The binder, a nanobody, covers two helices and the loops that follow them on the response regulator receiver and SARP domain protein of Rhizorhabdus wittichii, a surface mixing leucines, charged residues and a glycine-rich turn. All structures and binding outcomes here are computed, not measured.

The target: MSDAVIVVVDDDPRISATLLSALAETGLEARAFADGEGALDYLAGGSETPACIVTDINMPGMSGWEFAKRARLLLPRLGVVYISSECMDDWRLKAVADSHFLPKPFVRDQLLRAIAALI

The starting nanobody, numbered sequentially along its chain: EVQLQASGGGFVQPGGSLRLSCAASGYTSDINAMGWFRQAPGKEREFVSAIIREDPSFTYYADSVKGRFTISRDNSKNTVYLQMNSLRAEDTATYYCAPRRYYRRPGSPNAYDYWGQGTQVTVSS

Each variant is made from, and compared with, the best design so far, called the baseline.

Carrying Tyr112 to Met, the binder is predicted to be severely impaired. This CDR3 tyrosine hydrogen-bonds to the backbone of target Ala44 and lies against Gly45 and Gly46, whereas the variant cannot be placed reliably. Glycines leave the main chain exposed, which probably suits a flat ring with a hydroxyl better than a flexible methionine.

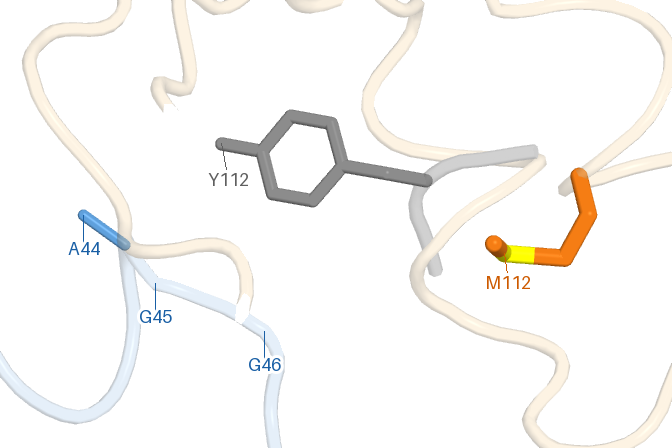
Tyr112 to Met, laid onto the earlier pose by target Ala44, Gly45 and Gly46, with the old side chain gray, the new orange and the target blue. In every panel, a dashed line is a polar contact in that particular model; only those that persist from model to model count as bonds in the text.

Phe58 to Leu yields a binder expected to grip more firmly. In CDR2, phenylalanine spans target Lys69, Arg70 and Leu73, while leucine reaches only Arg70. Binder Thr59 and Tyr60 lose their hydrogen bonds to Arg70, and Ile52 leaves Leu73, but Tyr60 and the backbone of Tyr61 pick up target Asp41. A small shift toward Asp41 may help, though the contacts do not clearly explain the gain. This becomes the baseline.

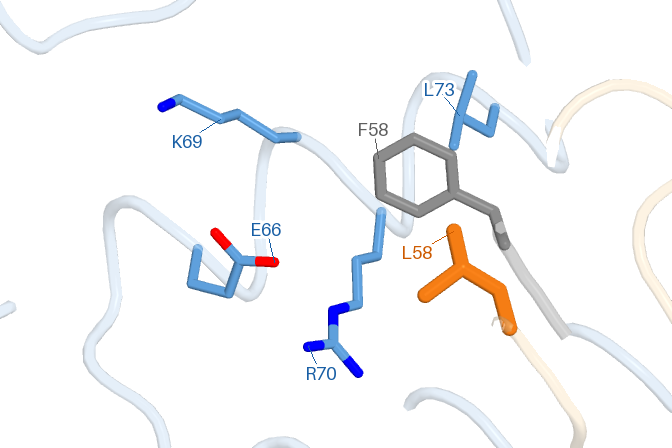
Phe58 to Leu, with target Glu66, Lys69, Arg70 and Leu73.

When Ser108 to Ala is introduced, predicted binding holds about steady. The CDR3 serine only grazes target Thr49 and alanine makes no lasting contact, so the hydroxyl seems dispensable. The baseline keeps serine.

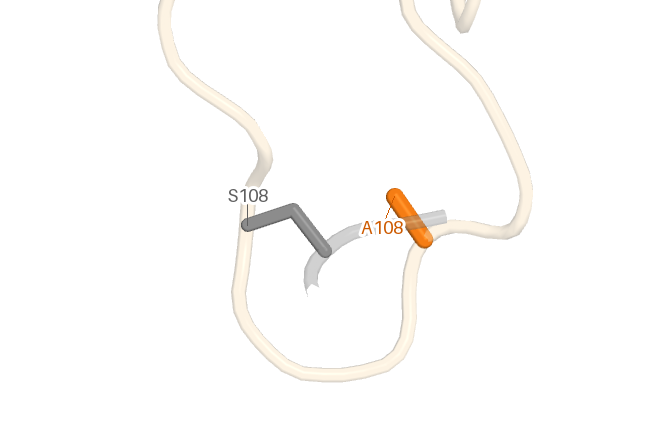
Ser108 to Ala, with the old binder laid onto the new pose and no target residue near enough to draw.

The takeaway for Arg100 to Thr is that modelled binding deteriorates sharply. From CDR3, arginine hydrogen-bonds to the backbones of target Leu43 and Leu74 and leans on Leu74; threonine leaves no dependable docking. Helix ends expose carbonyls that welcome a positively charged donor, and threonine is probably too short to bridge the two helices.

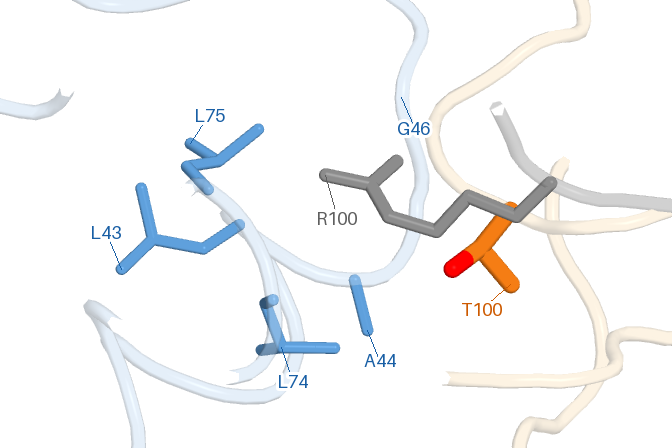
Arg100 to Thr, with target Leu43, Ala44, Leu74 and Leu75.

For Asn32 to Tyr, the model expects binding to fall steeply. The CDR1 asparagine hydrogen-bonds to the backbones of target Leu73 and Leu74, and with tyrosine the placement becomes uncertain. A compact amide can cap a helix end where a bulky ring likely cannot fit.

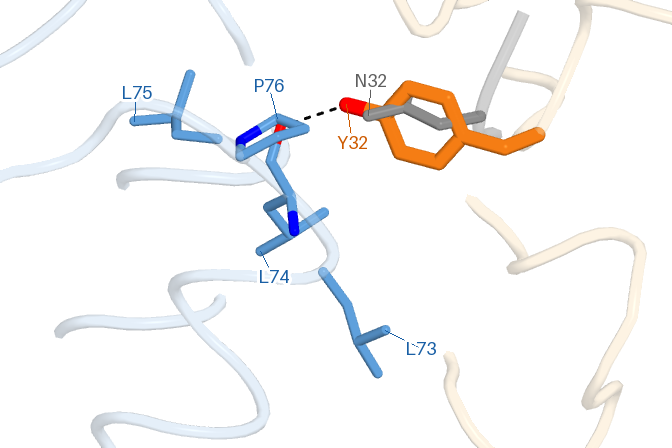
Asn32 to Tyr, beside target Leu73, Leu74, Leu75 and Pro76.

Glu54 to Lys with Tyr112 to His, set against the baseline, computes as far worse. Glu54 in CDR2 only brushes target Leu73, whereas Tyr112 holds the turn from Ala44 to Gly46, and the variant finds no trustworthy position. Histidine's shorter reach is the natural suspect, but the charge reversal may contribute.

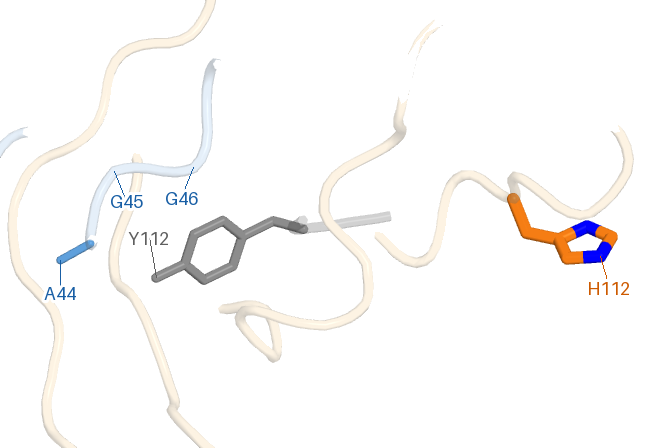
Tyr112 to His, laid onto the earlier pose by target Ala44, Gly45 and Gly46.

Carrying Ala33 to Leu and Ser108 to Pro, the binder is predicted to be heavily impaired. Ala33 in CDR1 has no lasting target contact and Ser108 hardly any, so lost contacts do not explain why the docking turns unreliable. Leucine might crowd its neighbors, or proline might distort CDR3.

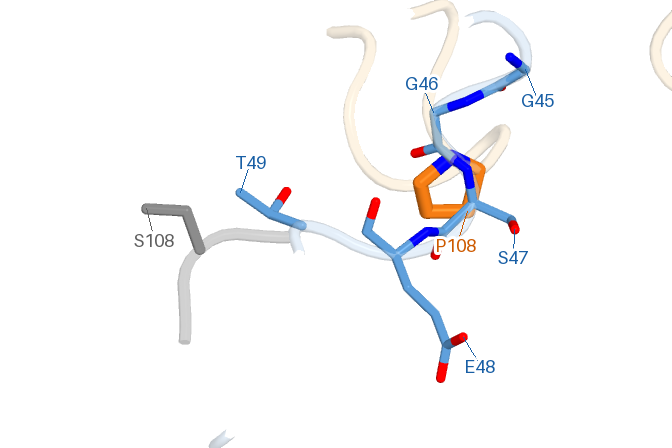
Ser108 to Pro, laid onto the earlier pose near target Gly45 through Thr49.

Arg100 to Leu yields a binder expected to grip far less firmly, with no credible placement. Leucine could in principle rest against target Leu74, but it cannot donate arginine's hydrogen bonds to Leu43 and Leu74. Hydrophobic contact alone seems insufficient here.

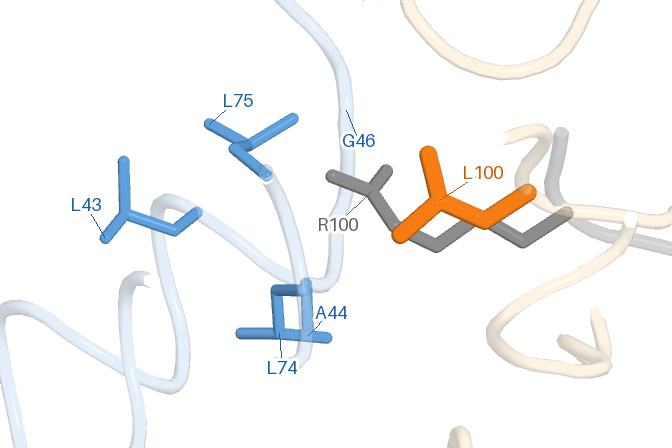
Arg100 to Leu, with target Leu43, Ala44, Leu74 and Leu75.

When Ala111 to Ser is introduced, predicted binding declines. This CDR3 alanine makes a main-chain hydrogen bond with the backbone of target Gly46; serine loses it and only skims Gly46, Thr49 and Leu75. Since the bond uses no side-chain atoms, serine presumably nudges the loop out of alignment.

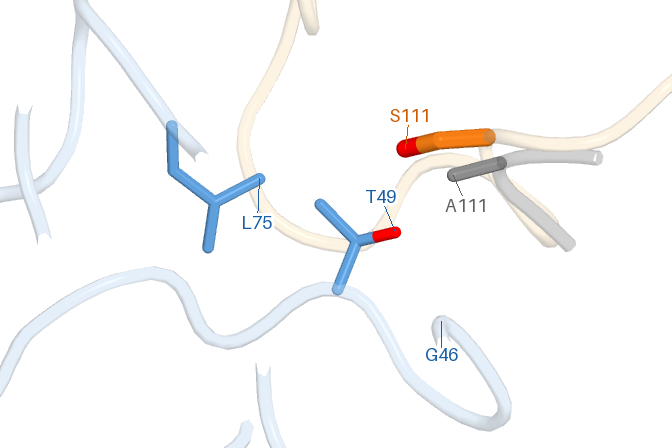
Ala111 to Ser, near target Gly46, Thr49 and Leu75.

The takeaway for Tyr103 to Glu with Tyr112 to Phe is that modelled binding deteriorates. In CDR3, position 103 goes from no lasting contact to a salt bridge with target Arg77, and binder Arg100 gains a hydrogen bond to the Ala44 backbone. Phe112 still covers Gly45 and Gly46 but loses tyrosine's own bond to Ala44. The missing hydroxyl may outweigh the gains, although neither edit is tested alone.

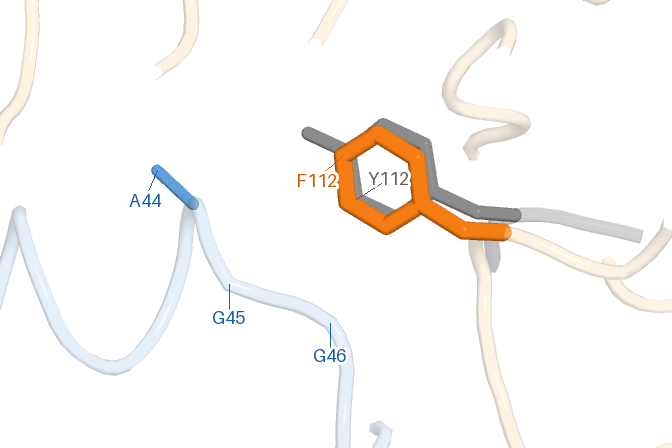
Tyr112 to Phe, against target Ala44, Gly45 and Gly46.

For Arg100 to Ala, the model expects a large fall in binding. A methyl group cannot replace the bonds to target Leu43 and Leu74, and the complex is no longer well defined. With threonine and leucine, this suggests the site needs both length and hydrogen-bond donors.

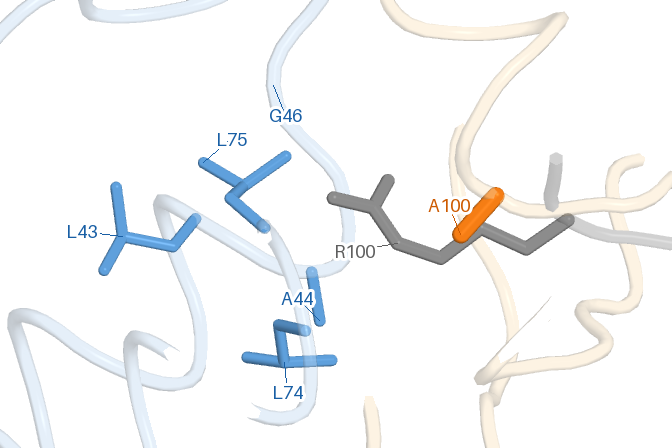
Arg100 to Ala, with target Leu43, Ala44, Leu74 and Leu75.

Leu58 to Tyr with Ala111 to Leu, set against the baseline, computes as better. Tyr58 extends from target Arg70 to Lys69 and Leu73, its ring well suited to their aliphatic stretches. Binder Thr59 and Tyr60 recover their hydrogen bonds to Arg70, Ile52 moves from Leu74 to Leu73, and the Asp41 contacts of Tyr60 and Tyr61 go. Leu111 keeps the main-chain bond to Gly46 and adds side-chain contact with Gly46 and Thr49.

Tyr58 largely restores the phenylalanine arrangement, which leucine beat, so the added contact at 111 is a tempting explanation, but the credit cannot be divided. Both edits enter the baseline.

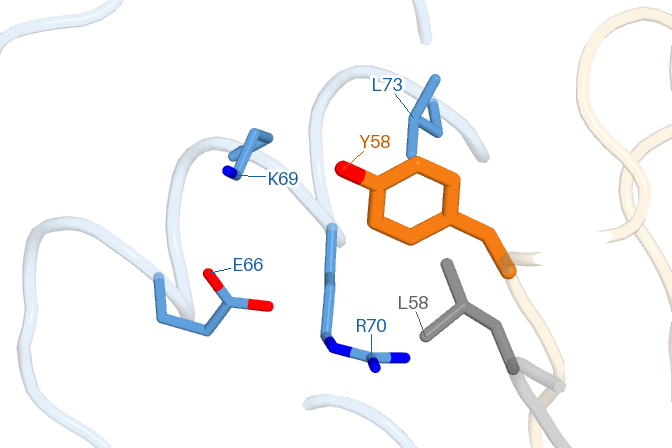
Leu58 to Tyr, with target Glu66, Lys69, Arg70 and Leu73.

Carrying Asn32 to Ile and Met34 to Trp, the binder is predicted to be greatly impaired and has no settled position. Isoleucine cannot make asparagine's hydrogen bonds to target Leu73 and Leu74. Met34, also in CDR1, has no lasting target contact and typically faces a nanobody's core, so tryptophan could separately disturb the fold.

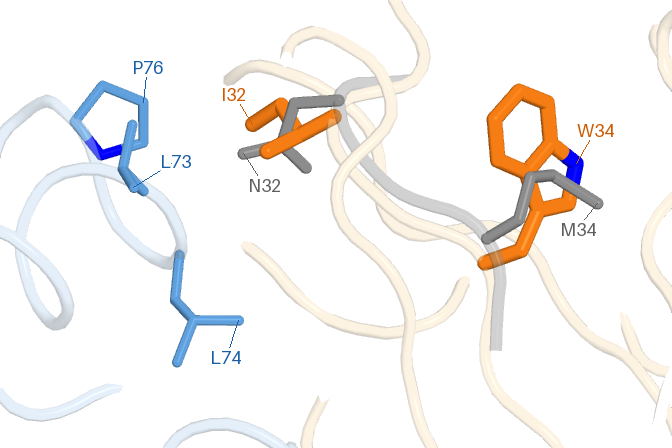
Asn32 to Ile and Met34 to Trp, with target Leu73, Leu74 and Pro76.

Gly107 to Asn with Leu111 to Tyr yields a binder expected to grip less firmly. Position 107 in CDR3 stays clear of the target either way. Tyr111 adds target Leu75 to its contacts with Gly46 and Thr49 but forfeits the main-chain bond to Gly46. Binder Tyr60 loses its bond to Arg70, while Ile52 gains Leu74 and Tyr61 gains Asp41. As with serine at 111, the decline accompanies loss of the Gly46 bond, though replacing a glycine could also strain the loop.

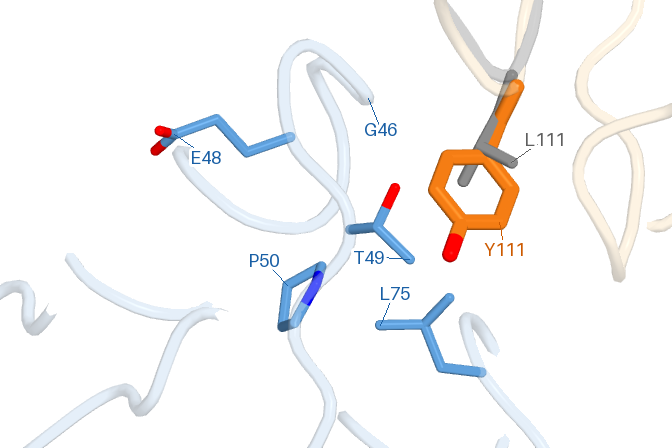
Leu111 to Tyr, near target Gly46, Glu48, Thr49, Pro50 and Leu75.

When Ala33 to Leu is introduced alone, predicted binding declines drastically and no convincing complex forms. Alanine has no lasting target contact to lose, so the effect is probably indirect, perhaps crowding that displaces neighboring Asn32. This edit could account for the earlier drop alongside Ser108 to Pro, leaving proline's own effect unknown.

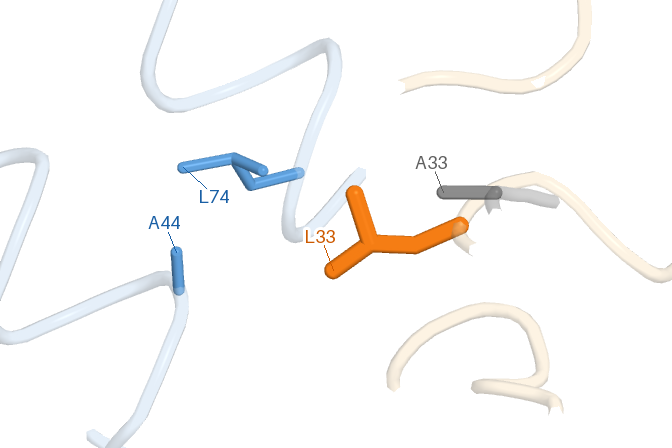
Ala33 to Leu, with target Ala44 and Leu74.

The best design overall carries Phe58 to Tyr and Ala111 to Leu. It is predicted to bind far better than the start, with moderate confidence in the modelled interface.

Its sequence: EVQLQASGGGFVQPGGSLRLSCAASGYTSDINAMGWFRQAPGKEREFVSAIIREDPSYTYYADSVKGRFTISRDNSKNTVYLQMNSLRAEDTATYYCAPRRYYRRPGSPNLYDYWGQGTQVTVSS

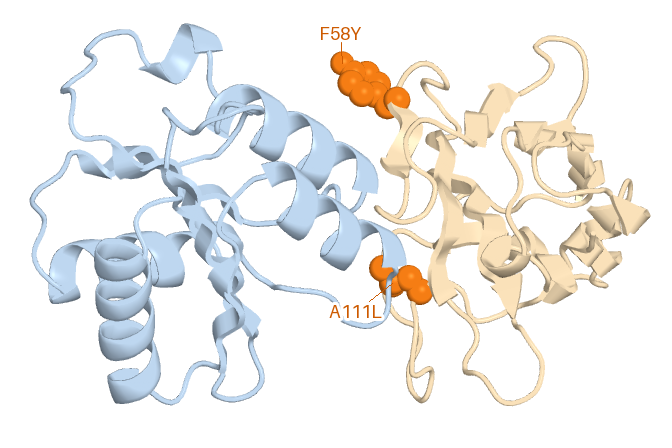
The final complex, target pale blue and binder pale orange, with the side chains that differ from the start as orange spheres.

What the predictions favor on this target is hydrogen bonding to exposed backbone at the two helix ends. That means a compact amide at binder position 32 for target Leu73 and Leu74, arginine at 100 for Leu43 and Ala44, and tyrosine at 112 for Ala44 and the glycine turn. Position 111 does best with a nonpolar side chain that preserves the main-chain bond to Gly46, such as leucine.

Around these, binder Phe47 and Tyr60 cover target Ala44 and its neighbors, and Tyr102 rests on Pro76, though none is varied here. Position 58, facing Arg70, accepts leucine or an aromatic ring. The predictions argue against replacing Asn32, Arg100 or Tyr112, enlarging Ala33, or trading backbone hydrogen bonds for extra bulk or a peripheral salt bridge.